Mutations in a minibinder against oxaloacetate tautomerase

The target is oxaloacetate tautomerase from Strongyloidea.

Target sequence: MNLNQEVELGIVIGRNAKNVARSEAMSYIGGYTVALDITARDFQDEAKQSGNPWFLAKSFDTSCPISKFIPKEEVEDPHKEEIFCIINGVEKQRSRTDMMIFDVPYLMEFITRFVTLSKGDLLLTGTPAGVCRILPGDSIEFGITNRITSKFVVQ

Starting binder: SEAEREAEAAIAFAMLDEFVEPMRAKGLLTSGLERDYAAIRASSLPTTAQVIRLMQKYGMFARDRQQ

Predicted structure:
Amino acid sequence: MNLNQEVELGIVIGRNAKNVARSEAMSYIGGYTVALDITARDFQDEAKQSGNPWFLAKSFDTSCPISKFIPKEEVEDPHKEEIFCIINGVEKQRSRTDMMIFDVPYLMEFITRFVTLSKGDLLLTGTPAGVCRILPGDSIEFGITNRITSKFVVQ
Amino acid sequence: SEAEREAEAAIAFAMLDEFVEPMRAKGLLTSGLERDYAAIRASSLPTTAQVIRLMQKYGMFARDRQQ
Repeated sequence: MNLNQEVELGIVIGRNAKNVARSEAMSYIGGYTVALDITARDFQDEAKQSGNPWFLAKSFDTSCPISKFIPKEEVEDPHKEEIFCIINGVEKQRSRTDMMIFDVPYLMEFITRFVTLSKGDLLLTGTPAGVCRILPGDSIEFGITNRITSKFVVQ
Repeated sequence: SEAEREAEAAIAFAMLDEFVEPMRAKGLLTSGLERDYAAIRASSLPTTAQVIRLMQKYGMFARDRQQ
């Protein structure tokens, strides 16, 4: 199975959220993580599962490594952070979070128009350039610059 | 239940279209996003989780994904 890594800023929901206005969005956030979203990128598997195009690739994500929880009070602005991923000592991803197309208020307003987010839910915000293939035994460091570094060894 | 899955599918289709339409109108619809959108659209019982993950995949650094 071909697996790819995707470092992403994670939004941890602090209270149940439905029909949230953009101006109220930040009050629903409990804090943040940084996560390594591992995705199967086998095009053959996608073709064989046409009824669920890329969902099965994401269902392997039940082993998604995440950092320690960062309370929202420690982060002045989630859009003024930098996320990174280093594999076997080689930097693969590094990007500032102000480059997100969909910022936190937008995501909260849009998603909660259709679904209720529950306290404790983790909403991943997307990954920068540098997604690459990972193999069993690879050593991965990922985090938020000057804030947190987490380590994961691919099983 | 099947009824619950069908109700979620209707919500997922609406959510998908409301996400993609502004992306198309602004010229942000990459070939990858168009392919993944079409695949979900052709699905019989999409989930809202699939649409959210589509947003995550294409939502952060669209210009860099095509370079």

All structures and changes in binding described here are computational predictions, and none has been checked by experiment.

Round 1 gives the binder valine in place of Ile52 and methionine in place of Arg65, which is predicted to be harmful. Ile52, in the third helix, rests against target Ile111, whereas the shorter valine only grazes Ile111 and Leu123. Met65 loses arginine's faint contact with target Thr127. The starting design remains the incumbent.

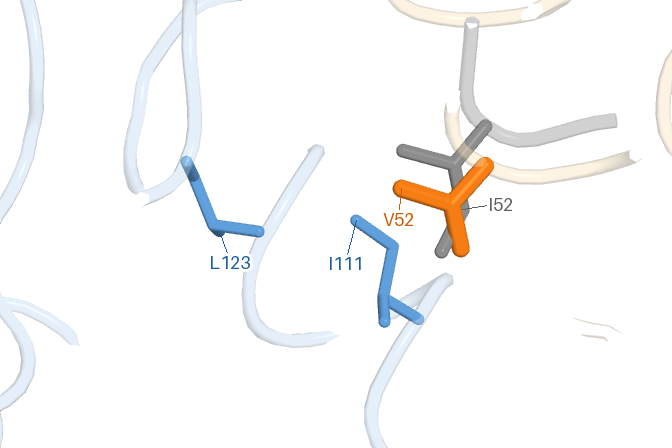
Valine (orange) in place of binder Ile52 (gray), with target Ile111 and Leu123 (blue). Dashes in these pictures mark polar contacts in a single prediction; the text goes by what most predictions agree on, which may be fewer bonds.

Round 2, with glutamate in place of Ala25 and tyrosine in place of Phe61, is predicted to be harmful. Position 25 makes no lasting target contact either way. In the binder's tail loop, Tyr61 keeps phenylalanine's contacts with target Met99, Thr127 and Pro128 and adds Met100 and Gly126. These contacts do not explain the decline, and both mutations are dropped.

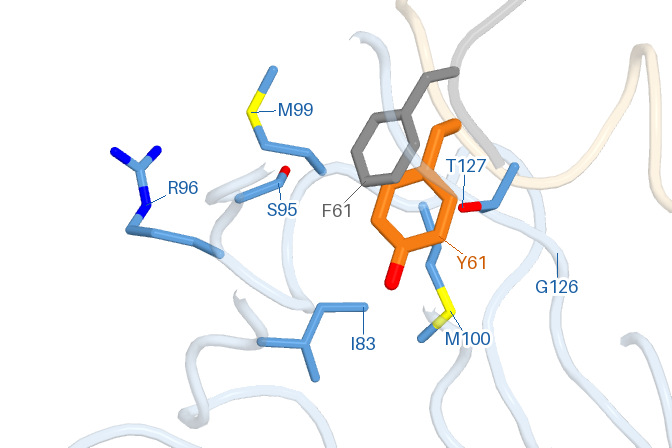
Tyrosine in place of Phe61, near target Met99, Met100, Gly126 and Thr127.

In round 3, methionine in place of Asp36 and tryptophan in place of Met60 are predicted to be harmful together. Trp60 reaches further, to target Ile83 and Ser95 through Thr97, and hydrogen-bonds to the backbone of Thr125 and Gly126. However, the binder shifts, position 36 leaves target Trp54, and binder Phe61 leaves target Met99. Either mutation could be responsible, and neither is kept.

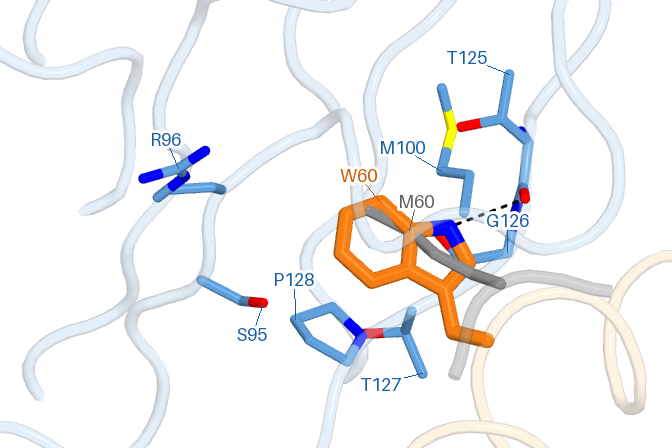
Tryptophan in place of Met60, with target Ser95, Arg96, Thr125 and Gly126.

Round 4 introduces tyrosine in place of Met23 and isoleucine in place of Ala62, with a strongly harmful predicted effect. Tyr23 meets target Phe102 as methionine did, and Ile62 firms up a marginal contact with target Ile101. The contacts offer no clear explanation, and the incumbent stands.

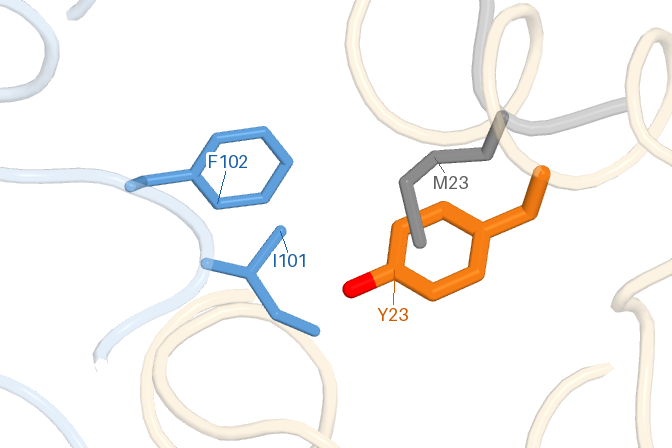
Tyrosine in place of Met23, beside target Ile101 and Phe102.

Arginine in place of Phe61, alone in round 5, is predicted to be helpful. The binder shifts, and position 61 gives up target Thr127 and Pro128 but stays against Met99, now with a hydrogen bond between their backbones. A flexible side chain may let the loop settle where an aromatic ring does not. This design becomes the incumbent.

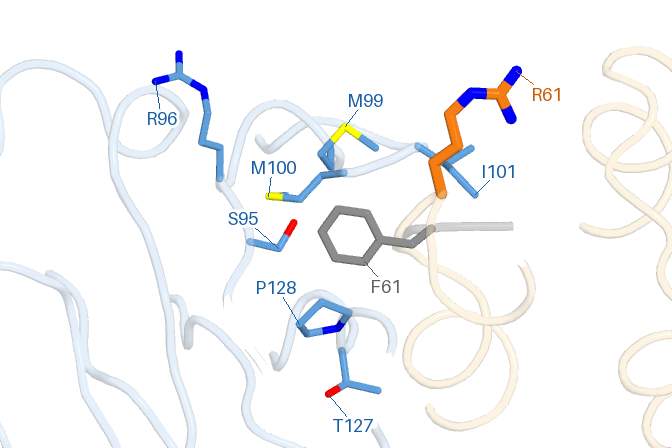
Arginine in place of Phe61, near target Met99, Thr127 and Pro128.

For round 6, leucine in place of Met15 with threonine in place of Gln56 is predicted to be very harmful. Met15, in the first helix, spans target Phe110, Ile111 and Phe114, but the branched leucine misses Ile111. Thr56 preserves the hydrogen bond to the target's Leu124 backbone, so poorer hydrophobic filling at position 15 is the likelier cause. Both are discarded.

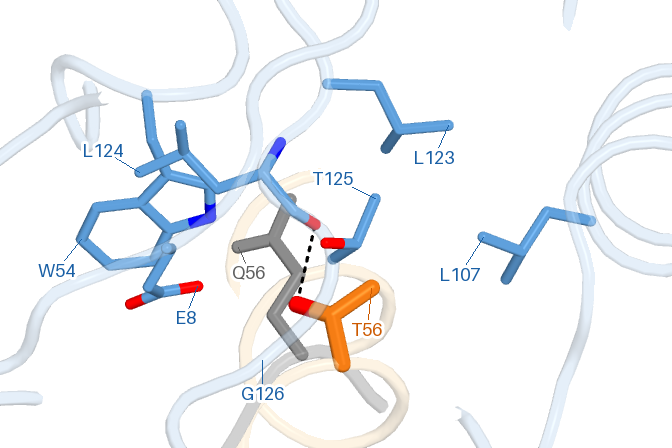
Threonine in place of Gln56, with target Leu123, Leu124 and Thr125.

Round 7 pairs glutamate in place of Ala38 with phenylalanine in place of Met60, and is predicted to be harmless but no improvement. Position 38 stays clear of the target. In a shifted pose, Phe60 covers methionine's site and adds target Ser95, suggesting room for a ring. The incumbent is retained.

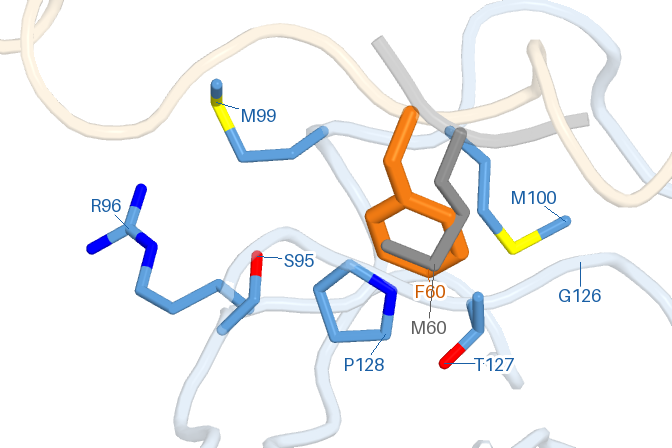
Phenylalanine in place of Met60, among target Ser95, Met99, Met100 and Pro128.

In round 8, glutamine in place of Met15 and tyrosine in place of Gln50 are predicted to be severely harmful. The variant cannot be placed reliably on the target, so its contacts are unknown. Gln50 had no stable partner, while a polar amide would plausibly suit Met15's hydrophobic site poorly. Neither mutation is carried forward.

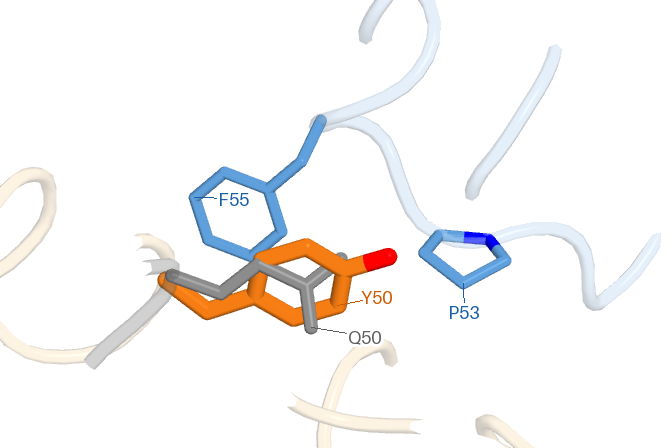
Tyrosine in place of Gln50, laid onto the earlier pose near target Pro53 and Phe55.

Round 9 tests methionine in place of Lys57, and the prediction is that it is harmful. Methionine gains a contact with target Trp54, but binder Arg53 leaves target Phe55 and lies near target Lys58. Repulsion between these positive charges may outweigh the gain. Lys57 stays.

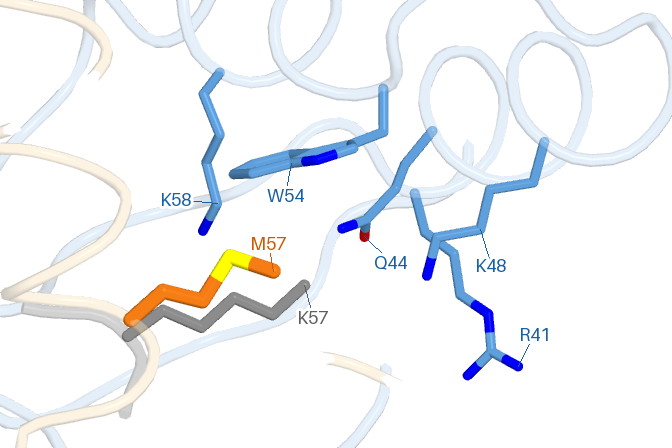
Methionine in place of Lys57, with target Trp54 and Lys58.

Aspartate in place of Pro22 and glutamine in place of Ala62, in round 10, are predicted to be helpful. Asp22 turns a glancing contact with target Tyr106 into a hydrogen bond, and removing proline may also steady the first helix. Gln62 hydrogen-bonds to the backbone of target Thr127 and Ala129, where alanine's side chain could form no such bonds. Their separate contributions are unknown, and both enter the incumbent.

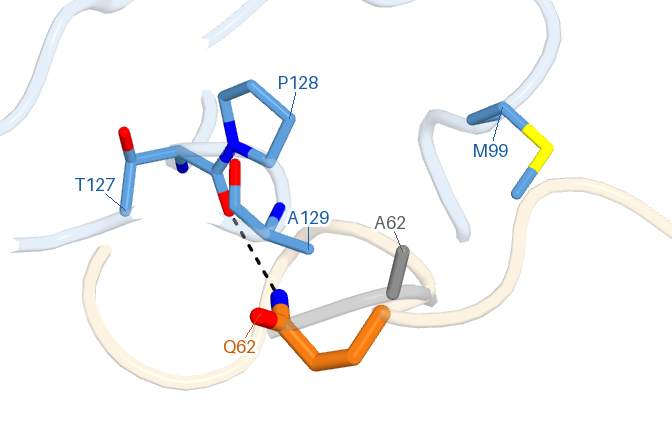
Glutamine in place of Ala62, beside target Thr127, Pro128 and Ala129.

Round 11 combines glutamate in place of Leu28 with tryptophan in place of Met60, a pairing predicted to be helpful. Glu28 keeps leucine's contact with target Ile101. The large indole of Trp60 extends to target Ser95, Arg96, Thr97 and Met100, and the residue hydrogen-bonds to Thr125 and the Gly126 backbone. This makes it the likelier contributor, although round 3 shows that its context matters. Both mutations join the incumbent.

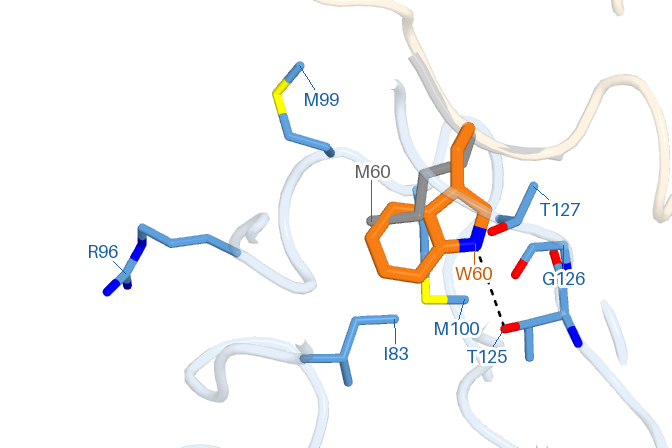
Tryptophan in place of Met60, with target Ile83, Arg96, Met100, Thr125 and Gly126.

With leucine in place of Asp36 and isoleucine in place of Arg63, round 12 is predicted to be very harmful. Neither original residue holds the target, nor does Ile63. Leu36, in the second helix, meets target Phe102 in an altered pose, in which binder Met15 loses target Ile111 and binder Glu18 loses its salt bridge to target Arg113. The pair is rejected.

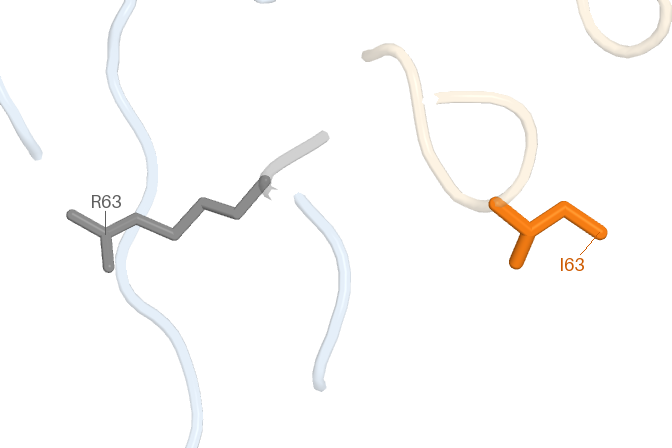
Isoleucine in place of Arg63, with the old binder laid onto the new pose and no target residue close enough to draw.

A harmful effect is predicted in round 13 for tyrosine in place of Gln56. The ring touches target Glu8, Leu124 and Thr125, but the hydrogen bond to the Leu124 backbone disappears, and binder Gln62 leaves target Ala129. Added bulk apparently does not compensate, and Gln56 is kept.

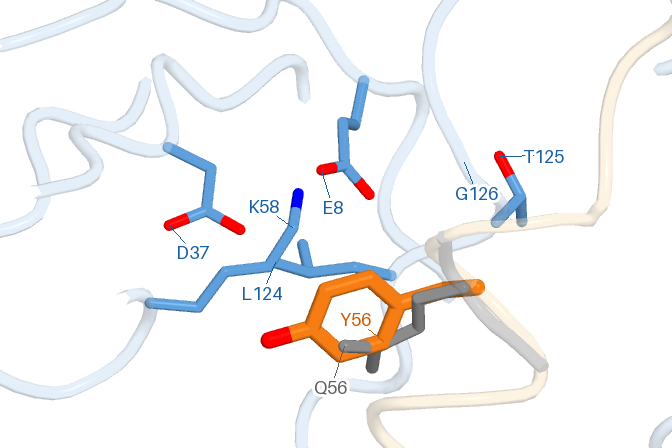
Tyrosine in place of Gln56, near target Glu8, Leu124 and Thr125.

Round 14, phenylalanine in place of Met15, is predicted to be strongly harmful. The binder moves, and the ring lies against target Tyr106, Glu109, Phe110 and Arg113, away from Ile111 and Phe114. Binder Glu18 and Phe19 both lose target Phe110. Hydrophobicity alone seems insufficient here, and Met15 remains.

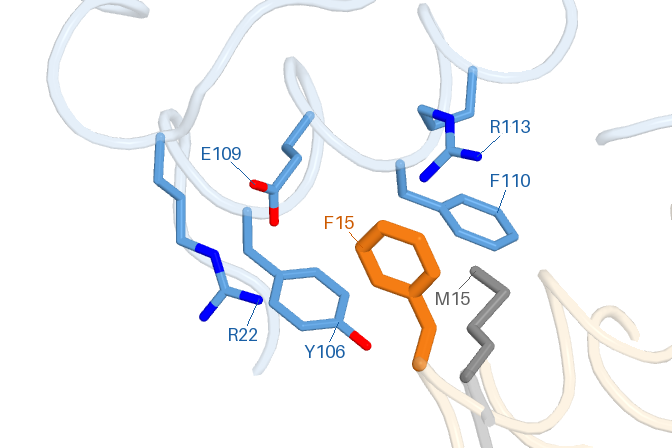
Phenylalanine in place of Met15, with the old binder laid onto the new pose near target Tyr106, Phe110 and Arg113.

In round 15, arginine in place of Met15 and tryptophan in place of Arg61 are predicted to do substantial harm. Arg15 misses target Ile111 and brings a positive charge near target Arg113. Trp61 loses the backbone hydrogen bond to target Met99, and in the shifted pose binder Trp60 loses target Arg96. Either mutation could be costly, and the incumbent is unchanged.

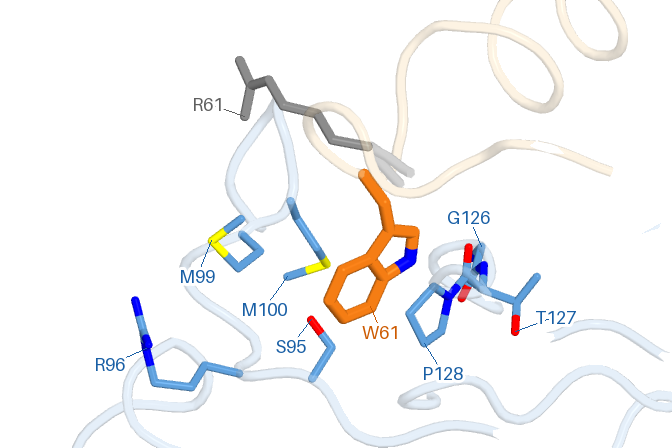
Tryptophan in place of Arg61, with target Met99, Met100 and Gly126.

Round 16 brings phenylalanine in place of Ile11 and tyrosine in place of Glu18, and is predicted to be harmful. Phe11 only brushes target Phe114, against which isoleucine sat firmly. Tyr18 still meets target Phe110 and Phe114 but, being uncharged, cannot form the salt bridge to Arg113. Both losses may contribute, and the pair is dropped.

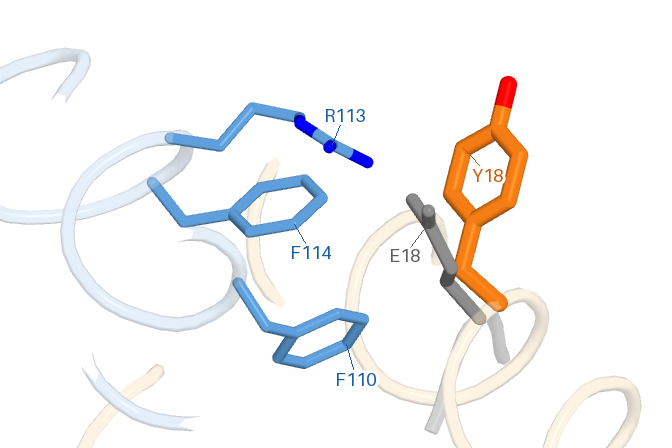
Tyrosine in place of Glu18, beside target Phe110, Arg113 and Phe114.

Methionine in place of Asp36, alone in round 17, is predicted to be very harmful. As with leucine in round 12, the new side chain meets target Phe102 and the first helix slips, breaking the contacts of binder Met15 and Glu18 with target Ile111 and Arg113, respectively. A hydrophobic residue here may favor a poorer pose. Methionine might also have contributed to the decline in round 3, although it made no lasting target contact there. Asp36 stays.

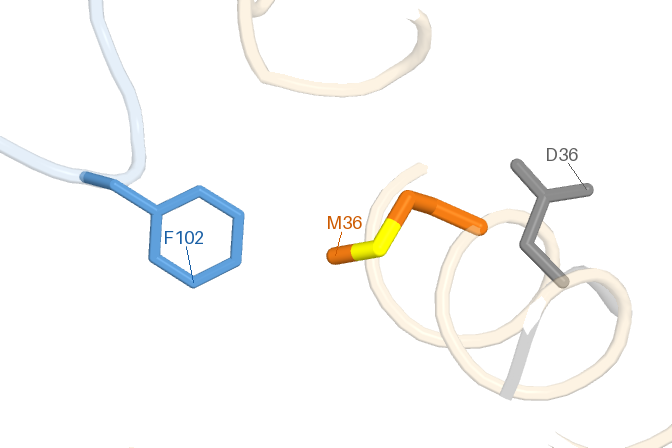
Methionine in place of Asp36, with the old binder laid onto the new pose near target Phe102.

The best design is the incumbent from round 11, carrying Asp22, Glu28, Trp60, Arg61 and Gln62. Its interface is modelled with confidence, and it is predicted to bind far better than the starting design.

Final binder: SEAEREAEAAIAFAMLDEFVEDMRAKGELTSGLERDYAAIRASSLPTTAQVIRLMQKYGWRQRDRQQ

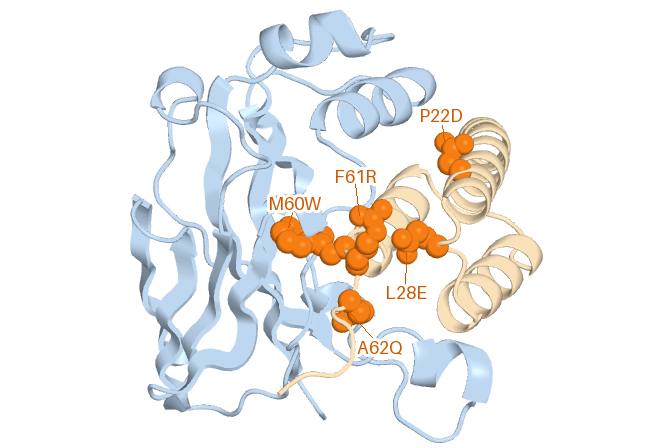
The final complex, with the target pale blue, the binder pale orange and side chains that differ from the start as orange spheres.

The predictions favor a first helix that covers target Phe102, Phe110, Ile111 and Phe114 with hydrophobic side chains: Ile11, Phe19, Met23 and especially the flexible, unbranched Met15, whose every tested replacement came with a large predicted loss. Acidic residues suit the edge of this patch, with binder Glu18 pairing with target Arg113 and binder Asp22 hydrogen-bonding to target Tyr106. In the third helix, Met55 adds hydrophobic cover and Gln56 supplies a hydrogen bond to the target's Leu124 backbone.

In the tail loop, the predictions favor tryptophan at position 60, between target residues 95–100 and 125–128, flanked by backbone hydrogen bonds from binder Gly59 and Arg61 to target Ile101 and Met99. Long, polar side chains fare best among those tried at binder positions 61 and 62. The predictions argue against hydrophobic residues at position 36, aromatic rings at 15, 56 or 61, and positive charge brought near target Arg113 or Lys58.